Designing a minibinder against a Saccharothrix anti-sigma factor antagonist

The target was an anti-sigma factor antagonist from Saccharothrix.

Target sequence: MSEEPTSAPITVRADTIGDVPVLRIAGELDMQTTEVVRGELLVRLDVAGGPLVLDLTEVTFLSSSGLALLVEAAQHAERRGTAFVIAAAHRAVLRPIQATNLDEELPVYPRLDHALAALGGPTGARTSSPGD

Its site combined a loop region (E28, M31, Q32 and F61 to S63), a helical patch of small residues (S64, S65 and A68), and a helical stretch where the positively charged R91 and R95 lay alongside A92, P96, Q98, A99 and T100.

The starting design was an 89-residue minibinder: NAELEEDYRYLTDVFRRLGRTHRSLRRAWARYFAERGRMSPERRRRTREYLEQNTRFFLIDVLLFIALLPAFIRAVRAWRAGLPIPPIR

Here is the predicted structure of the unmutated complex.
Amino acid sequence: MSEEPTSAPITVRADTIGDVPVLRIAGELDMQTTEVVRGELLVRLDVAGGPLVLDLTEVTFLSSSGLALLVEAAQHAERRGTAFVIAAAHRAVLRPIQATNLDEELPVYPRLDHALAALGGPTGARTSSPGD
Amino acid sequence: NAELEEDYRYLTDVFRRLGRTHRSLRRAWARYFAERGRMSPERRRRTREYLEQNTRFFLIDVLLFIALLPAFIRAVRAWRAGLPIPPIR
């Protein structure tokens, strides 16, 4: 069971799609990297005053510390009245959420465009209409 | 089955990471107990709280791994029997 330590860098990138801020994370969310992301994420929720998308589609691992960050962020956004959604597709992110029954508490969407649509962005509602 | 192979790789990766985390925490606690007499009361408290928080997260990670195993085992059993593969839950 001995393995060499693996320490993948985590990348945090700020982006904007349309008028919506997007915080893109790439790498692994574990005890060593979660605090870096917490700093960036919570500050942006505090100062944004508007919607925020957390893009986890390039995240390849989520430990319980990372999961706790997602819950903390969602609760923080709710307290501030800020729209907050998550884009995630990798099984390493989805399985912990499913195993803890957080599916209904975390606004997770399978693709970034779905997450943007959930905020009412033009790209998500572009061609679909209930009258289709 | 490609979905079962991906879940197997995922669970194997989780298990390896649990081993690394356990060793890291064991070493960090050993250092804390060896050095606490030379720490200020404030540094000792902060270090202990940090280690306790990480230990709680490690235990939760163990529970998550245990929670994922029954669903995976059921999926493997269904696959071997030629039945539809149930979703992981």
């Amino acid at each position: 069971m001995s393995e060499e330590p693996t320490s993948a860098p985590i990348t945090v990138r700020a982006d904007t799609i349309g008028d919506v801020p997007v915080l893109r994370i790439a790498g692994e969310l574990d005890m060593q990297t979660t605090e870096v992301v917490r700093g960036e994420l919570l500050v942006r929720l505090d100062v944004a005053g508007g919607p925020l998308v957390l893009d986890l589609t390039e995240v390849t691992f989520l430990s319980s510390s990372g999961l706790a960050l997602l819950v903390e962020a969602a609760q923080h956004a709710e307290r501030r009245g800020t729209a907050f959604v998550i884009a995630a597709a990798h099984r390493a992110v989805l399985r912990p959420i499913q195993a803890t029954n957080l599916d209904e508490e975390l606004p997770v969407y399978p693709r970034l465009d779905h997450a943007l649509a959930a905020l009412g962005g033009p790209t998500g509602a572009r061609t679909s209409s209930p009258g289709d | 089955n490609a979905e079962l192979e991906e879940d197997y790789r995922y669970l194997t990766d989780v298990f390896r990471r649990l081993g690394r985390t356990h060793r890291s925490l064991r070493r960090a606690w050993a250092r804390y107990f060896a050095e606490r007499g030379r720490m200020s009361p404030e540094r000792r408290r902060r270090t202990r709280e940090y280690l306790e928080q990480n230990t709680r997260f490690f235990l939760i990670d163990v529970l998550l791994f245990i929670a994922l195993l029954p669903a995976f085992i059921r999926a493997v059993r269904a696959w071997r029997a030629g039945l539809p593969i149930p979703p992981i839950r």

On binder helix 1, E6, D7 and Y10 met the target's R91/R95 stretch, while R17 reached target E28 and F61. On binder helix 2, F57, I60, D61 and L64 gathered around target S64, and L68 lay against target R95 and A99.

All structures and outcomes here were computed by a model that predicts and rates the interface, and none was checked by experiment. Each round edited the best design so far, called the baseline, and was compared with it. Edits always refer to binder residues.

1. Y10I + D61T scored far below the starting design. On binder helix 1, Y10 had rested against target R91, A92 and R95, and on helix 2, D61 had hydrogen-bonded to the side chain and backbone of target S64. The variant could not be placed reliably. Losing either the aromatic ring or the carboxylate could explain that.

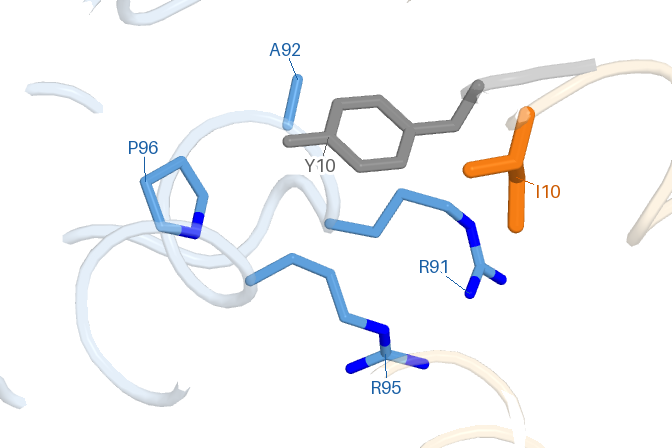
Y10I overlaid on the earlier pose near target R91, A92, R95 and P96, with the old side chain gray, the new one orange and target residues blue. These views use one predicted model apiece and draw its polar contacts as dashes; the text goes by what most predictions agree on, which may be fewer bonds.

2. E6L, on helix 1, scored above the starting design and became the baseline. Leucine leaned on target R91 just as glutamate had, while binder L64 lost contact with target T100. The glutamate had formed no salt bridge, so its charge may have been dispensable, but the contacts do not explain the gain.

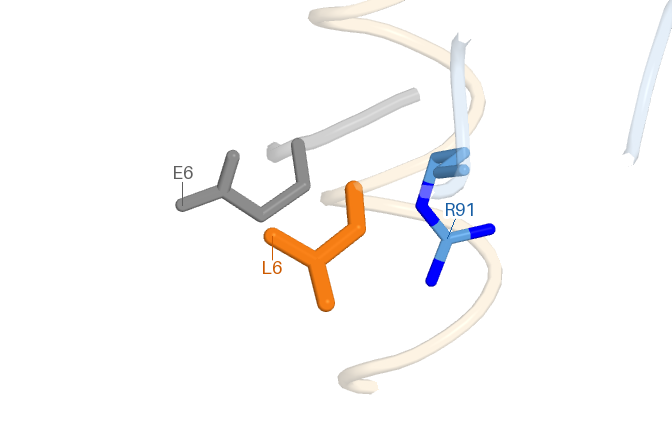
E6L beside target R91.

3. With F57W on helix 2, the design scored above the baseline, and the edit was kept. Tryptophan retained phenylalanine's contacts with target M31, S64, S65 and A68. A backbone hydrogen bond to target S64 passed from binder position 57 to I60, and binder D61 stopped packing against that serine. The larger ring probably covered this patch of mostly small side chains more fully.

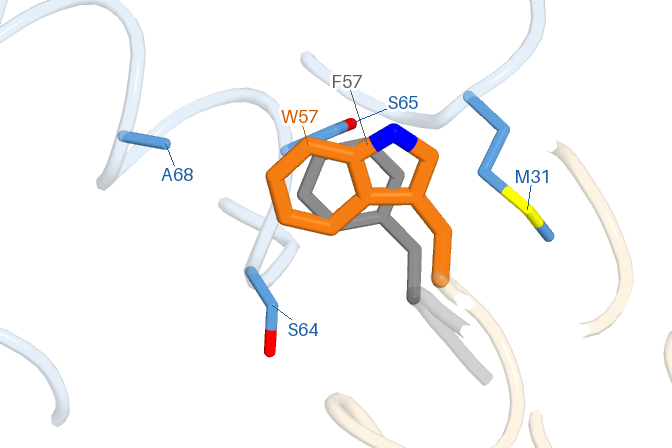
F57W with target M31, S64, S65 and A68.

4. R17L + L68D came in far below the baseline, with no dependable binding pose. Binder R17 had formed a salt bridge with target E28 and lain against F61, while binder L68 had touched target R95 and A99. The pair removed a matched charge in one place and put a charge on a nonpolar contact in another, and either could have been costly.

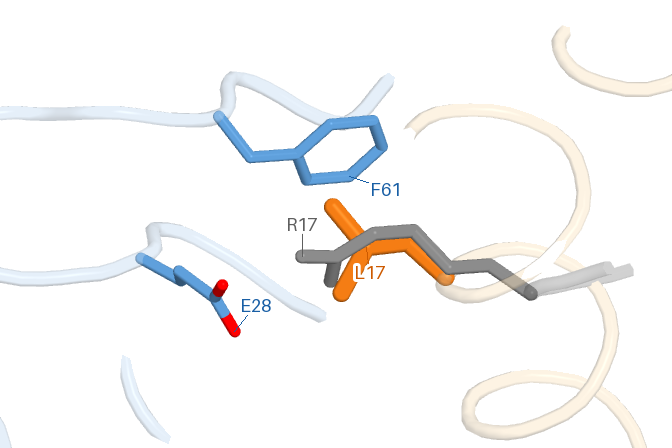
R17L near target E28 and F61.

5. D7E + I60S scored above the baseline, and both edits were carried forward with E6L and F57W. Binder E7 kept the salt bridges to target R91 and R95 and added packing against R95, plausibly through its longer reach. Binder S60 gave up isoleucine's packing against target S64 but kept the backbone hydrogen bond. Elsewhere, binder L68 gained a backbone hydrogen bond to target R95, binder R89 met target Q98, and binder L6 left target R91. Neither edit can be credited alone.

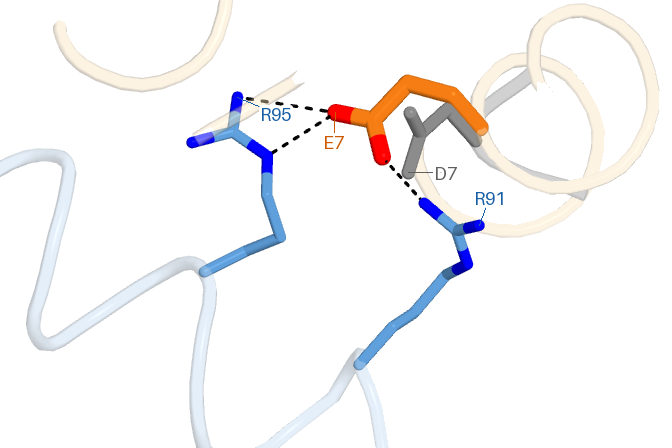
D7E with target R91 and R95.

6. R17E + L68Y scored far below the new baseline, and the model found no convincing placement. The first edit set a negative charge where binder R17 had paired with target E28, so repulsion is a reasonable suspect. The second put a bulky ring where binder L68 had fitted against target R95 and A99, which may also have mattered.

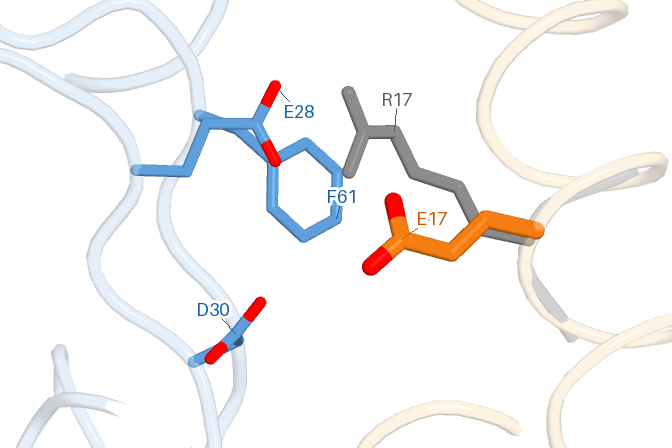
R17E overlaid on the earlier pose, with target E28, D30 and F61.

7. E7H + L68Y landed far below the baseline, leaving the pose uncertain. Histidine, being mostly neutral, would poorly replace binder E7 in its salt bridges to target R91 and R95. Tyrosine might have crowded target R95 and A99, but L68Y was not tested alone, so its share is unknown.

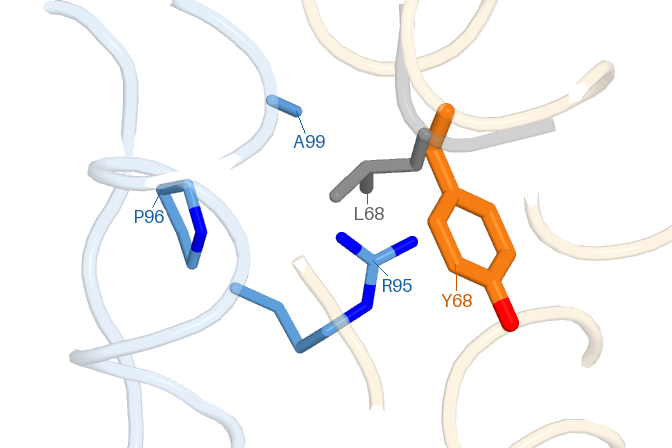
L68Y overlaid on the earlier pose, with target R95, P96 and A99.

8. Y50H, on helix 2, scored about level with the baseline and was not adopted. Tyrosine had only grazed target Q32, and histidine made no consistent contact. There was apparently little to lose at this edge of the interface.

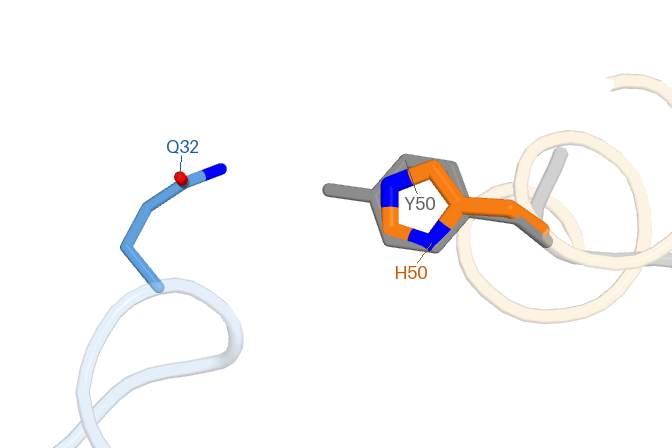
Y50H near target Q32.

9. R17S scored far below the baseline. Serine still touched target F61 and hydrogen-bonded to E28, but the salt bridge from this position was gone and the binder shifted. Binder R20 took over the pairing with target E28 and met target A8, while binder V14 reached target F61. Meanwhile, binder S60 and D61 lost their backbone hydrogen bonds to target S64, and binder E7 its packing against target R95. This suggests that the long arginine helped keep both helices aligned on the site.

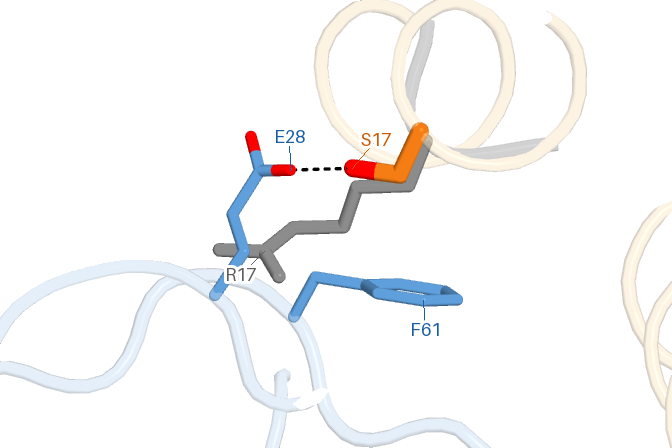
R17S with target E28 and F61, the old binder overlaid on the new pose.

10. Y10R + A67I fell far below the baseline and gave no trustworthy complex. Arginine brought a positive charge to where binder Y10 had nestled against target R91, A92 and R95, which would be expected to repel. On helix 2, A67 had only brushed target A99, and isoleucine may have been too large there. The two effects could not be separated.

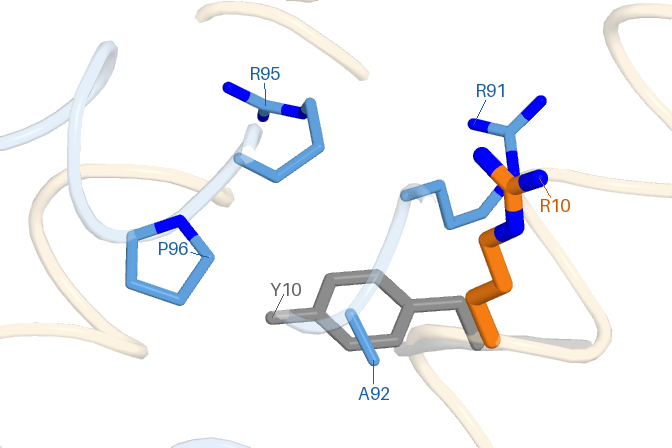
Y10R overlaid on the earlier pose, with target R91, A92, R95 and P96.

11. For Y50F + L64R, the score was far below the baseline, and the binder's position was unresolved. Binder Y50 had scarcely reached target Q32, whereas binder L64 had sat against target P96. Since position 50 had tolerated histidine, the likelier cause was a long, charged arginine at a nonpolar contact, although this round did not isolate it.

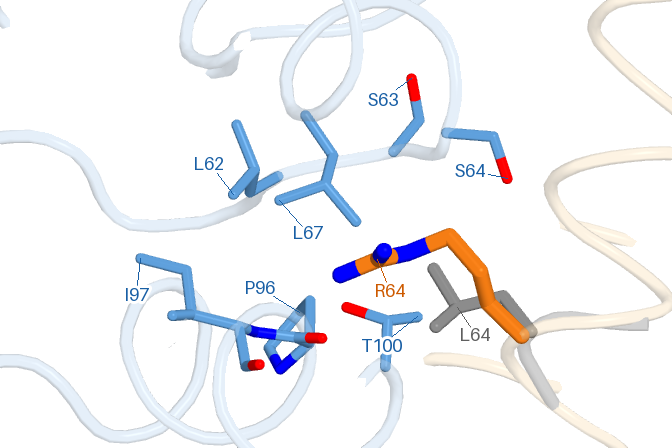
L64R overlaid on the earlier pose, among target residues including L62, S64, P96 and T100.

12. R17A scored far below the baseline. Alanine kept contact with target F61 but could not pair with E28, and the pose moved. Binder R20 again bridged to target E28, and binder V14 and L25 met target F61 and M31, respectively. The same contacts with target S64 and R95 were lost as with R17S. Touching target F61 was evidently not enough, even with a nearby arginine supplying the charge.

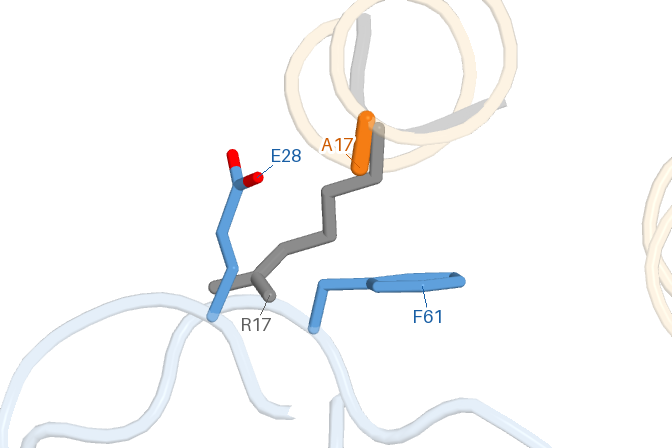
R17A with target E28 and F61, the old binder overlaid on the new pose.

13. E7Q put the design far below the baseline, with no reliable pose. Glutamine is close to glutamate in size and can still form hydrogen bonds, but it cannot make the salt bridges that binder E7 had made with target R91 and R95. This single edit is good evidence that the prediction depended on the negative charge.

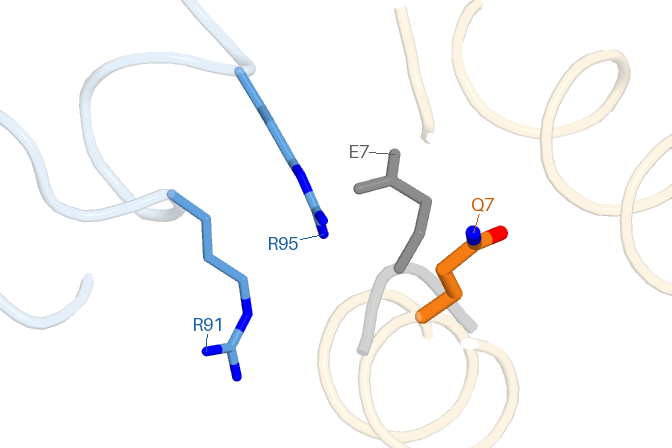
E7Q beside target R91 and R95.

14. W57D scored below the baseline. Tryptophan had covered target M31, S64, S65 and A68, whereas aspartate only skimmed M31, S64 and S65. Backbone hydrogen bonds from binder S60 and D61 to target S64, and from binder L68 to target R95, also disappeared. New contacts, including a salt bridge from binder E3 to target R95, did not compensate. Together with F57W, this points to a preference for a broad aromatic surface.

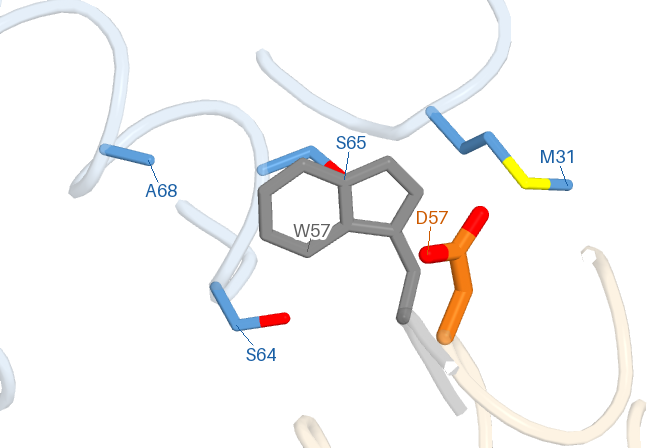
W57D with target M31, S64, S65 and A68.

15. Y50Q left the score essentially unchanged, so the baseline stood. The faint contact with target Q32 vanished, as did the one between binder R89 and target Q98. Neither seems to have contributed much.

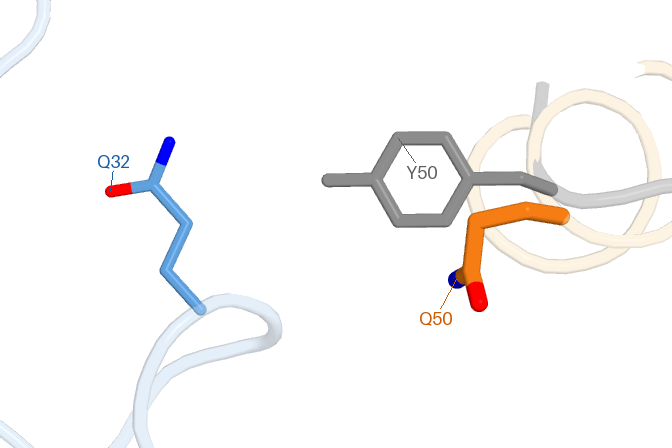
Y50Q near target Q32.

16. Y10R + R89L scored far below the baseline, and no credible pose emerged. Binder Y10 again gave way to a positive charge next to target R91 and R95, while the binder's terminal R89 had been touching target Q98. That contact had been lost harmlessly in round 15, so suspicion falls more on Y10R, though the paired edits leave it unproven.

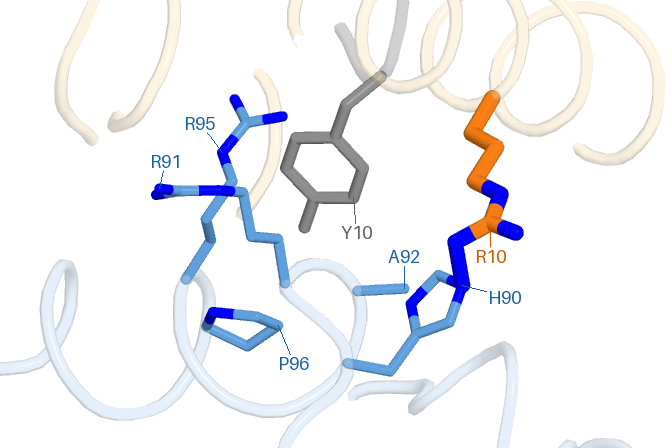
Y10R with target H90, R91, A92, R95 and P96.

17. F58L, on helix 2, scored on a par with the baseline and was not kept. Both side chains made only glancing contact with target M31. Unlike its neighbor W57, this binder residue appeared to add little to the interface.

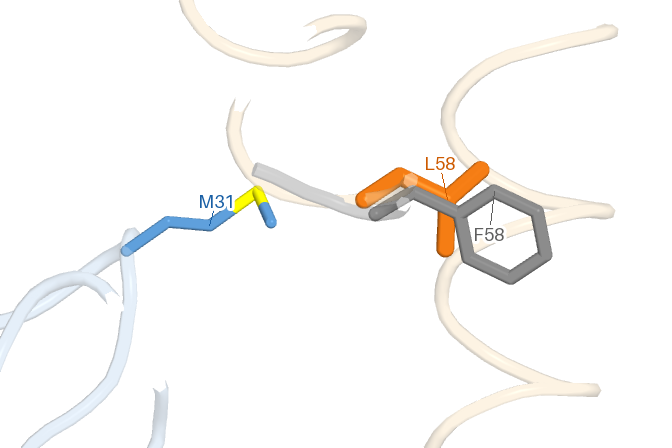
F58L beside target M31.

18. L64Q scored far below the baseline. Leucine's contact with target P96 was exchanged for a hydrogen bond to target S64 and packing against T100. Binder R17 and R20 gained contacts around target E28, but binder S60 and D61 lost their backbone hydrogen bonds to target S64, and binder E7 no longer packed against target R95. A polar side chain here seems to have disturbed more than its new hydrogen bond repaid, which is consistent with the round containing L64R.

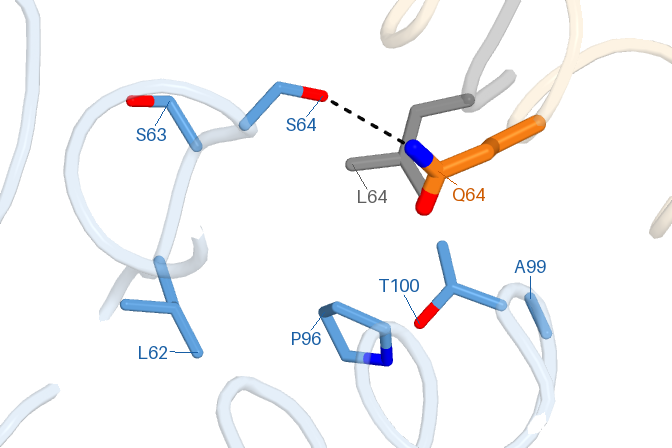
L64Q among target L62, S63, S64, P96, A99 and T100.

The best design overall came from round 5 and carried E6L + D7E + F57W + I60S. It scored far above the start, and its interface was predicted with confidence.

Final sequence: NAELELEYRYLTDVFRRLGRTHRSLRRAWARYFAERGRMSPERRRRTREYLEQNTRWFLSDVLLFIALLPAFIRAVRAWRAGLPIPPIR

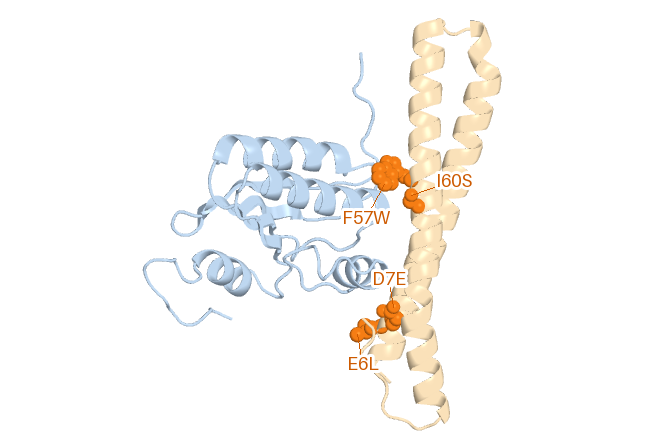
The final complex, with the target pale blue, the binder pale orange and the side chains that differ from the start as orange spheres.

On binder helix 1, the predictions favored matching the target's charges: an acidic residue at position 7 (glutamate in the best design) facing target R91 and R95, and arginine at 17 against target E28 and F61. On helix 2, they favored a large aromatic at 57 over target M31, S64, S65 and A68, with tryptophan ahead of phenylalanine, and a nonpolar leucine at 64 against target P96.

Binder Y10 and L68, both against target R95, and binder D61, hydrogen-bonded to target S64, also looked worth keeping, although they were changed only in paired edits. Binder positions 50 and 58 tolerated the substitutions tried singly. The things to avoid in the binder were removing the charge at 7 or 17, putting a small acidic residue at 57 or a polar one at 64, and gaining new contacts at the expense of the backbone hydrogen bonds to target S64.